The target is a DUF4160 domain-containing protein from Acidobacteriota.

Target sequence: MPTIWRSGGFRFVIWPDDHTPPHIHVVRGDRVVAVVNLAVDGHPISIRVNYGMKRQEMAFALAVVGENNDLFTREWVKIHGKW

Starting nanobody, numbered sequentially along the chain: EVQLLESGGGLVQAGDSLRLSCAASGRLNSDRVDGWFRQAPGKEREFVAAIDYIDGSTYYADSVKGRFTISRDNAKNTVYLQMNSLKPEDTAIYYCAAIEFYSRGGTPEYDVSIYWGQGTQVTVSS

The two are predicted to dock like this:
């Protein structure tokens, strides 16, 4: 629901009624196209689920998450209180 | 450690062509996507083009389709971006990236490693 970032036709969304580990829903149009776990506690970014994007398409979304991981983690904490 | 080094940037005129190279040193996972991104002054870094290392599938931003071509030379461990019909709007620092995927085994999840080059400036004058 709350979009925290927009880039390249994607929206990056954190849902308020969701659970750890910290993650981002990647949305294109009206559709969630991937769920990406944020890099926290020394763990790298990971793909939780891909709903049919080709890897080369998904590379853009992963680059955006990587560039903005600290911001997205802070927004997660604002919404959920911790991770 | 993996290092990516871009080269081939410069100052050109609108309508010109330019080819960027991205040489990788160190060992990269073959399960990866290589790509080009760019960042104009005062703007976000944006996607340009990507190529899947395994099957060679490509993907382009709408703004560059038909003008830019991404390709690979596996023997040289180098990714190229051929930029034709350049416009002033293409002026930016161009970054190459390698996005590696690692299976967690027994799950559908993948760990991801992202490597960036230092960037090379492309300036297109009218």
């Amino acid at each position: 629901m709350p979009t925290i970032w927009r880039s390249g036709g994607f929206r990056f969304v954190i849902w308020p009624d969701d659970h750890t580990p910290p993650h981002i829903h990647v949305v294109r149009g009206d559709r969630v196209v991937a769920v990406v776990n944020l890099a926290v506690d020394g763990h790298p970014i990971s793909i939780r689920v891909n709903y049919g994007m080709k890897r080369q398409e998904m590379a853009f979304a992963l680059a955006v998450v990587g560039e903005n991981n600290d911001l997205f983690t802070r927004e997660w904490v604002k919404i959920h209180g911790k991770w | 450690e993996v290092q990516l080094l871009e080269s081939g940037g410069g100052l050109v005129q609108a309508g010109d062509s330019l080819r960027l190279s991205c040489a990788a040193s160190g060992r990269l996972n073959s399960d990866r996507v290589d790509g080009w991104f760019r960042q104009a002054p005062g703007k976000e870094r944006e996607f340009v083009a990507a190529i899947d290392y395994i099957d060679g599938s490509t993907y382009y931003a709408d703004s560059v389709k038909g003008r830019f071509t991404i390709s690979r030379d596996n023997a040289k461990n180098t990714v190229y971006l051929q930029m034709n019909s350049l416009k002033p709007e293409d002026t930016a620092i161009y970054y190459c990236a390698a996005i590696e995927f690692y299976s967690r085994g027994g799950t559908p999840e993948y760990d991801v490693s992202i490597y960036w080059g230092q960037g090379t400036q492309v300036t297109v004058s009218s």

All structures and outcomes here are computed, so every statement about binding is a prediction from a modeled interface.

What happens when the binder takes Y59T in CDR2 and R104W in CDR3? Predicted binding stays about the same, and the starting design remains the baseline. Y59 lies against target Q56 and E57, while the smaller threonine reaches only Q56. R104 hydrogen-bonds to target S46, but tryptophan finds no lasting partner. Binder R32 gains a backbone hydrogen bond to target R55, which may offset these losses.

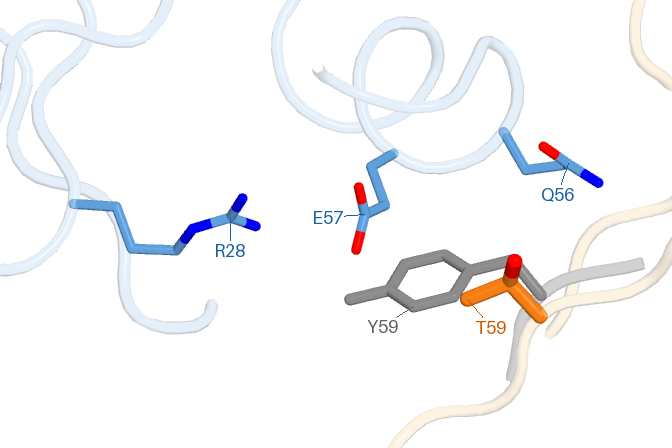
Y59T beside target R28, Q56 and E57, with the old side chain gray, the new one orange and target residues blue. Dashes in these pictures mark polar contacts in a single prediction; some don't hold up in repeat predictions, and the text doesn't count them.

How does the binder fare with D31W in CDR1 and A50H in CDR2? The pair is predicted to impair binding severely and is dropped. In the baseline, D31 forms a salt bridge with target R55, and A50 rests against target Q56. Tryptophan cannot supply that negative charge, and histidine needs more room than alanine. The variant has no reliable pose, so either could be responsible.

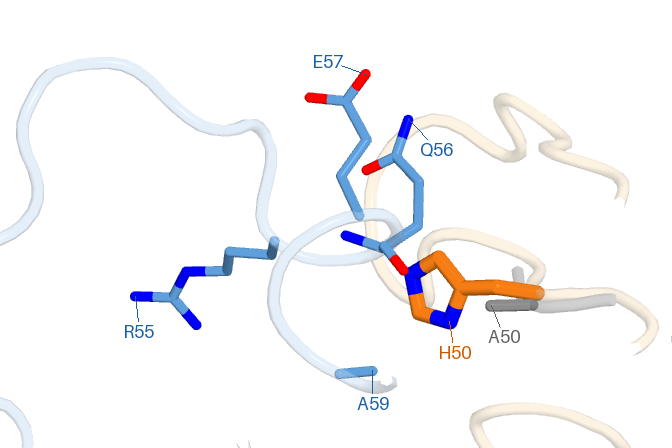
A50H, laid onto the earlier design's pose, with target R55, Q56, E57 and A59.

What do Y110L and I114P do in CDR3? They are predicted to impair binding, so the baseline stands. Y110 makes a backbone-to-backbone hydrogen bond with target I47, on a strand, and I114 touches target L62, on a helix. Leucine could in principle keep the backbone bond, whereas proline restricts the chain and might reshape the loop. With the variant's placement uncertain, this is only an inference.

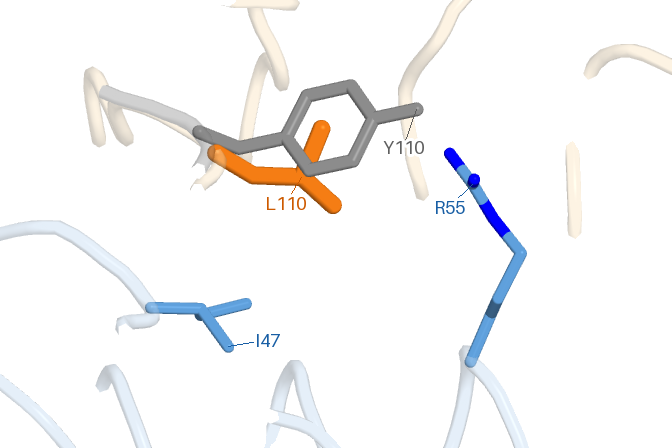
Y110L with target I47 and R55.

Suppose the binder takes two arginines, D31R in CDR1 and F101R in CDR3? A large impairment of binding is predicted, and neither is kept. Baseline D31 pairs with target R55, while F101 sits against target I47, R55 and L62. The model cannot place the variant with confidence, but two new positive charges near R55, one replacing a hydrophobic ring, seem a poor match.

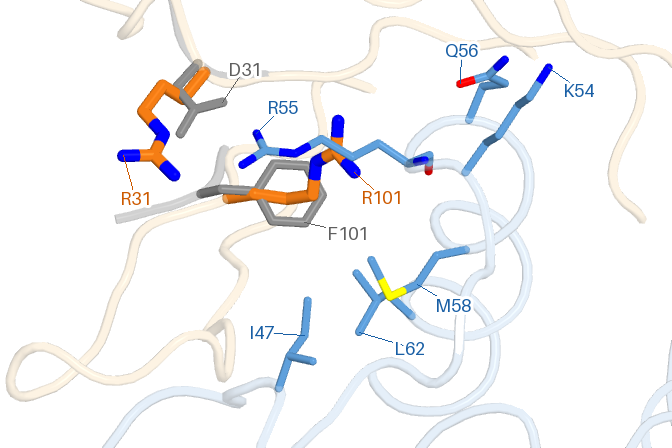
F101R and D31R, laid onto the earlier design's pose, with target I47, K54, R55, Q56, M58 and L62.

What follows from Y59F in CDR2 with F101N in CDR3? This combination is predicted to impair binding and is set aside. Y59F removes just a hydroxyl from the ring beside target Q56 and E57. F101N puts a small polar amide where a ring met target I47, R55 and L62. The second looks more disruptive, though the trial neither separates them nor yields a dependable pose.

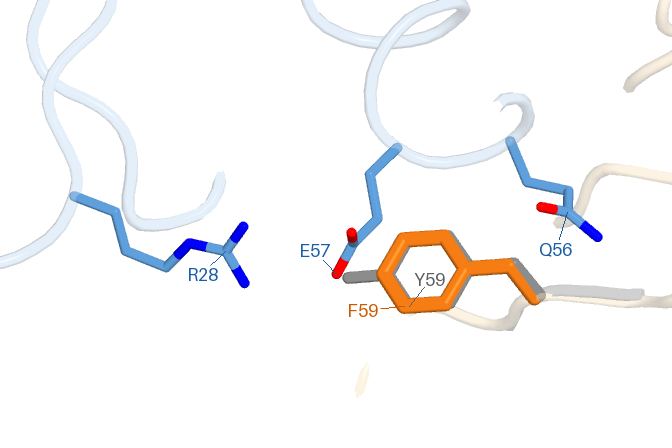
Y59F with target R28, Q56 and E57.

What is the effect of Y110E alone in CDR3? It is predicted to improve binding, and this variant becomes the baseline. Glutamate keeps the backbone hydrogen bond to target I47, adds packing against that residue and forms a salt bridge with target R55. Binder D111 loses contact with target P44. The gain plausibly comes from giving R55 a second acidic partner alongside binder D31.

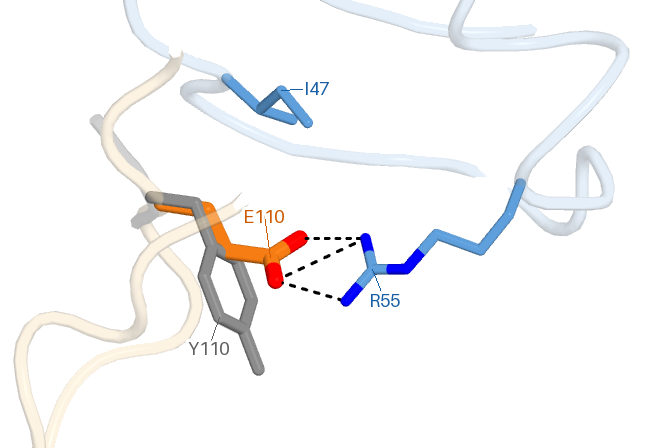
Y110E with target I47 and R55.

How does A50H in CDR2 behave by itself? Binding is predicted to be essentially unchanged, so A50 stays. Alanine touches target Q56, whereas histidine hydrogen-bonds to its backbone and meets target A59 and F60. Binder S57 gains a hydrogen bond to Q56, but binder Y59 and W116 lose contact with target E57 and E67, respectively. Tolerance of histidine here points toward D31W as the trouble in the earlier pair, although the baseline has since changed.

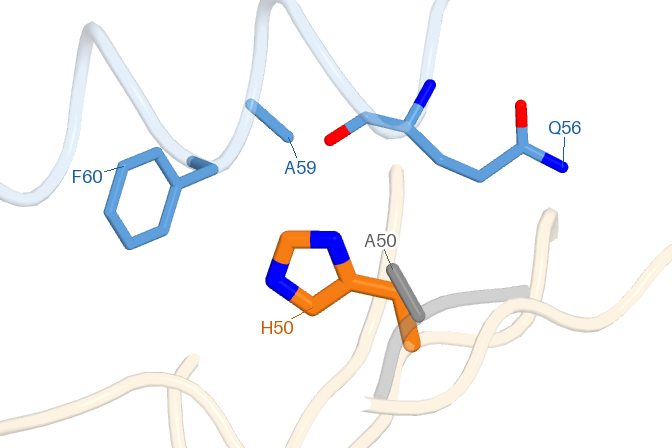
A50H with target Q56, A59 and F60.

What if two binder valines become threonines, V33T in CDR1 and V112T in CDR3? The pair is predicted to impair binding sharply and is discarded. V33 nestles against target R55, Q56 and A59. V112 touches target I47 and L62 and shares a backbone hydrogen bond with target I45. Threonine has nearly valine's shape but swaps a methyl for a hydroxyl, which is costly to bury without a partner. That may be the problem at either site, as no trustworthy pose emerges.

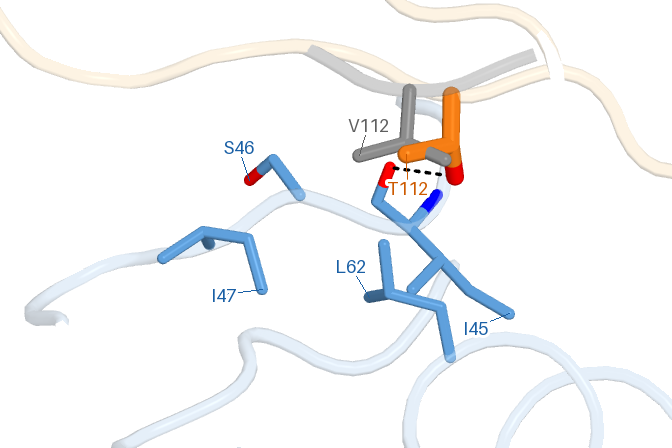
V112T with target I45, S46, I47 and L62.

Where do I99G and F101Y in CDR3 lead? They too are predicted to impair binding greatly, leaving the baseline in place. I99 covers target A59, and F101 contacts target I47, R55, A59 and L62. Glycine removes a side chain and loosens the backbone, while tyrosine brings a hydroxyl to a largely nonpolar patch. The variant's pose is too uncertain to show which matters more.

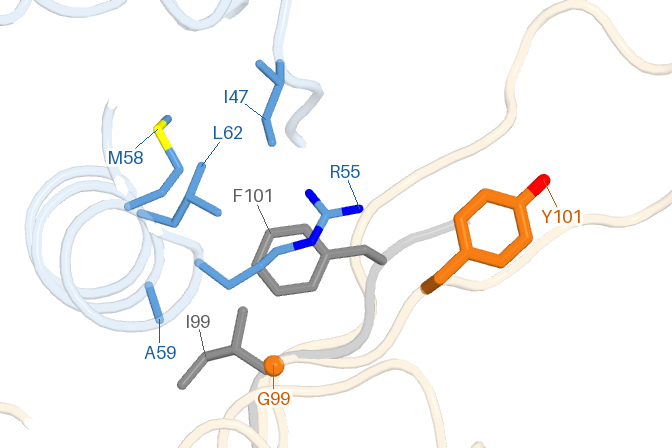
F101Y and I99G, laid onto the earlier design's pose, with target I47, R55, M58, A59 and L62.

How do R104N and V112A in CDR3 compare with the baseline? They are predicted to impair binding and are not carried forward. N104 loses arginine's hydrogen bond to target S46. A112 keeps the backbone bond to target I45 but no longer reaches target I47 or L62. Elsewhere, binder D111 regains target P44 and binder W116 loses target E67. Since the S46 bond also vanished in the first trial without a net cost, lost hydrophobic packing is the likelier cause.

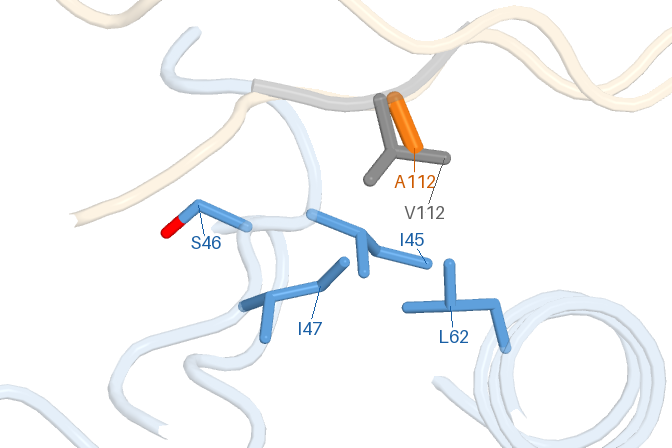
V112A with target I45, S46, I47 and L62.

What comes of S57D and Y59L in CDR2? Together they are predicted to improve binding, and both join the baseline. S57 only grazes target Q56, but aspartate forms a salt bridge with target K54, in the loop just before the helix. Leucine keeps tyrosine's contacts with target Q56 and E57, and binder V112 adds packing against target I45. The new charge pair is an appealing explanation, though neither change is tested alone.

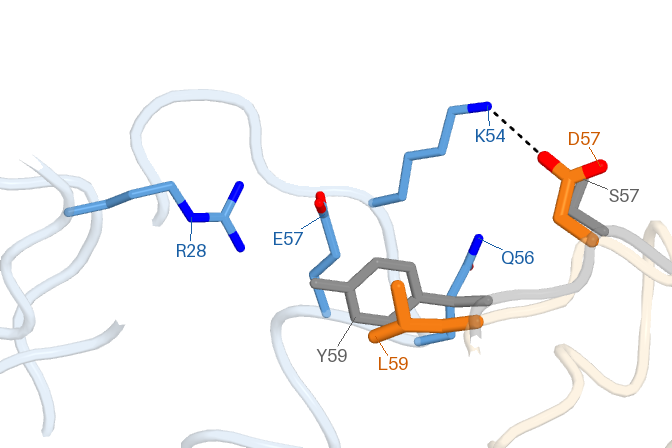
Y59L and S57D with target R28, K54, Q56 and E57.

What about D52Y in CDR2 with R104K in CDR3? The pair is predicted to improve binding and forms the new baseline. Both D52 and Y52 lie against target R55, but a ring offers arginine a broader surface. K104 gives up the hydrogen bond to target S46. Binder D57 now packs against and hydrogen-bonds to target Q56, and binder F101 reaches target M58. In exchange, binder I99 loses target L62, and binder V112 loses its backbone bond to target I45. A closer fit along the helix may outweigh these losses, but neither change can take sole credit.

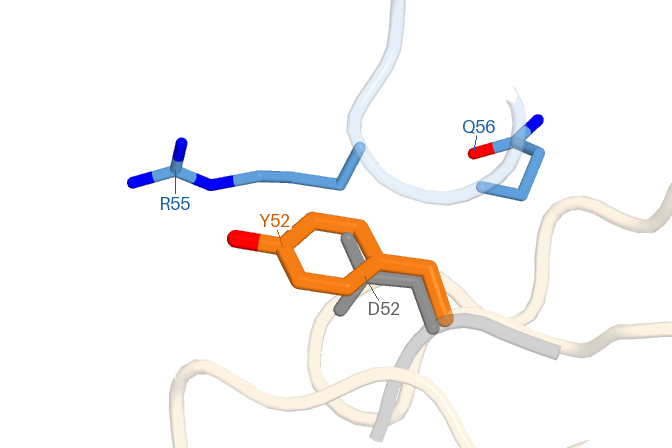
D52Y with target R55 and Q56.

How does the design respond to L59R in CDR2 and D111G in CDR3? These changes are predicted to impair binding, so both are left out. Arginine still meets target Q56 and E57, and position 111 only brushes target S46 with either residue. The differences lie elsewhere: binder E109 gains hydrogen bonds to target N37 and S46 but leaves target R48, while binder P108 and V112 lose target V49 and I45, respectively. Glycine's flexibility may let CDR3 shift, although R59 could also contribute.

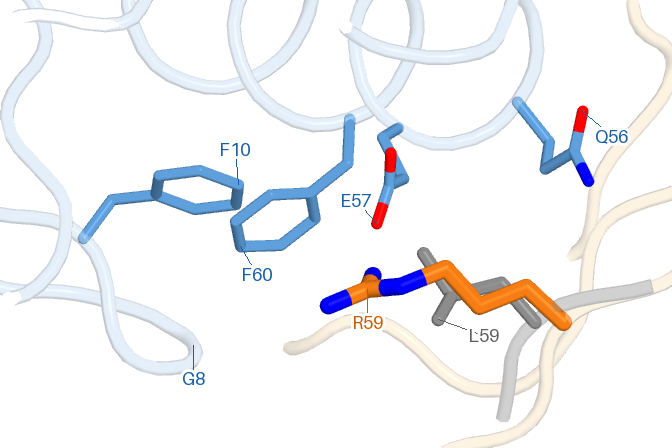
L59R with target G8, F10, Q56, E57 and F60.

What does E110W alone do in CDR3? It is predicted to impair binding heavily, and E110 is retained. Tryptophan preserves the backbone hydrogen bond to target I47 and lies against both I47 and target R55, but the salt bridge is gone. Binder P108 also loses target V49. As with the original tyrosine, an aromatic ring here seems a poor substitute for negative charge.

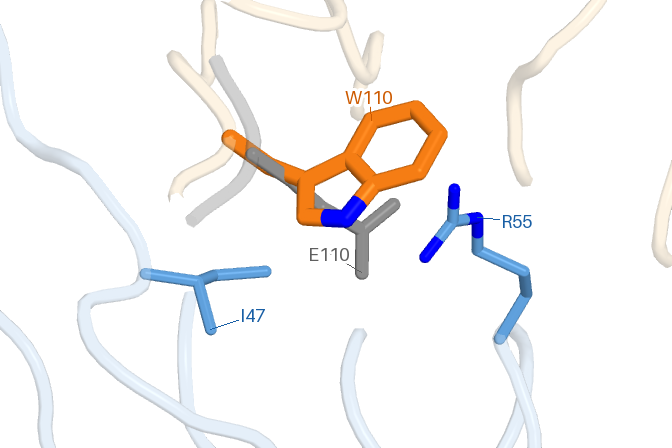
E110W with target I47 and R55.

What happens with S113P in CDR3? The change is predicted to impair binding drastically and is rejected. S113 has no persistent target contact and the variant has no reliable pose, so contacts do not explain the result. Proline may distort the backbone between binder V112 and I114, both of which touch target L62.

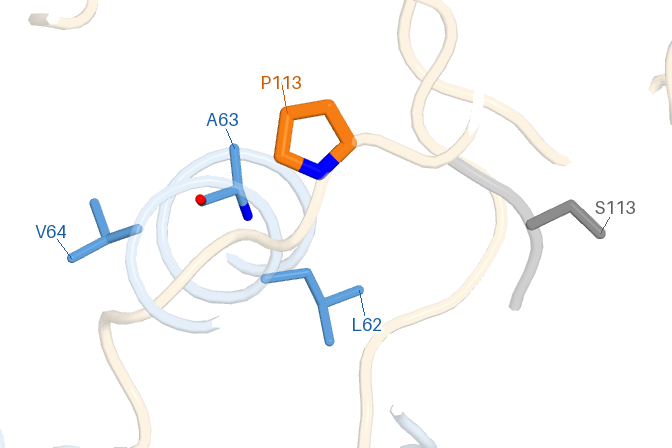
S113P, laid onto the earlier design's pose, with target L62, A63 and V64.

What results from F101W and E110R in CDR3? They are predicted to impair binding severely, and the baseline holds. W101 touches the same target residues as phenylalanine: I47, R55, M58, A59 and L62. R110 keeps the backbone bond to I47 but loses its packing there and replaces the salt bridge with a positive charge close to R55. Binder P108 and E109 lose target V49 and R48, respectively. Repulsion is the likely cause, though the larger ring may add strain.

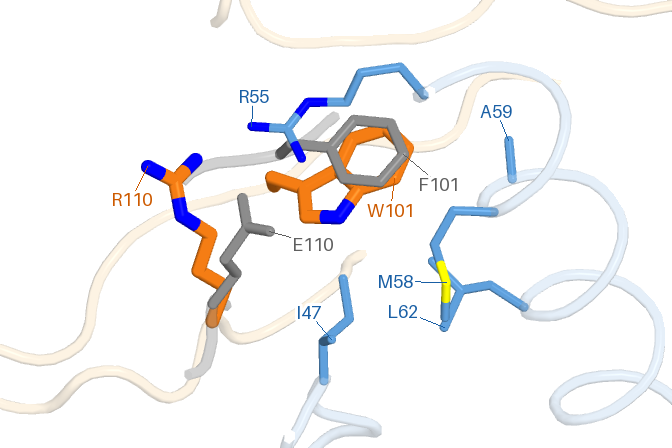
F101W and E110R with target I47, R55, M58, A59 and L62.

The best design overall carries D52Y, S57D, Y59L, R104K and Y110E. It is predicted to bind far better than the start, with a confidently modeled interface.

Final sequence: EVQLLESGGGLVQAGDSLRLSCAASGRLNSDRVDGWFRQAPGKEREFVAAIYYIDGDTLYADSVKGRFTISRDNAKNTVYLQMNSLKPEDTAIYYCAAIEFYSKGGTPEEDVSIYWGQGTQVTVSS

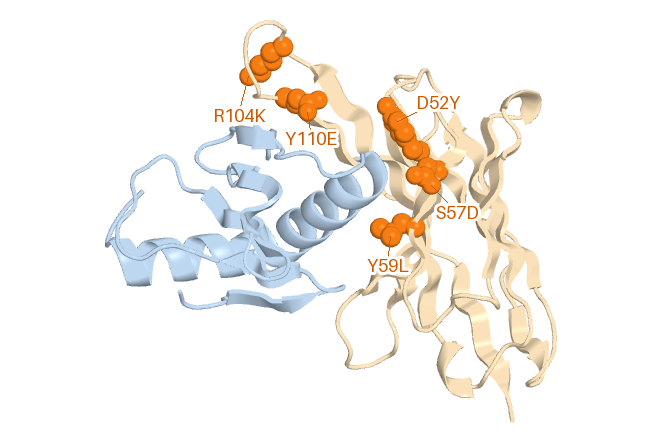
The final complex, with the target pale blue, the binder pale orange and side chains that differ from the start as orange spheres.

Against this target, the predictions favor acidic side chains facing its basic pair: binder D31 and E110 for R55, and binder D57 for K54. The evidence is clearest at position 110, where changes were tested singly. Binder Y52 and V33 also fit against R55, and L59 covers target Q56 and E57.

They also favor nonpolar side chains at binder I99, F101, V112 and I114, over the patch formed by target I45, I47, M58, A59 and L62, with binder 110 holding its backbone bond to I47. Framework F37, F47, R45 and W116 extend the interface to target F60, A63 and E67, but were never varied. Binder positions 50 and 104 appear more forgiving.

The modeled results argue against positive charge near target R55, loss of its acidic partners, and proline at binder 113. They also discourage smaller or more polar residues at the hydrophobic contacts and proline at binder 114, though those warnings rest on paired changes.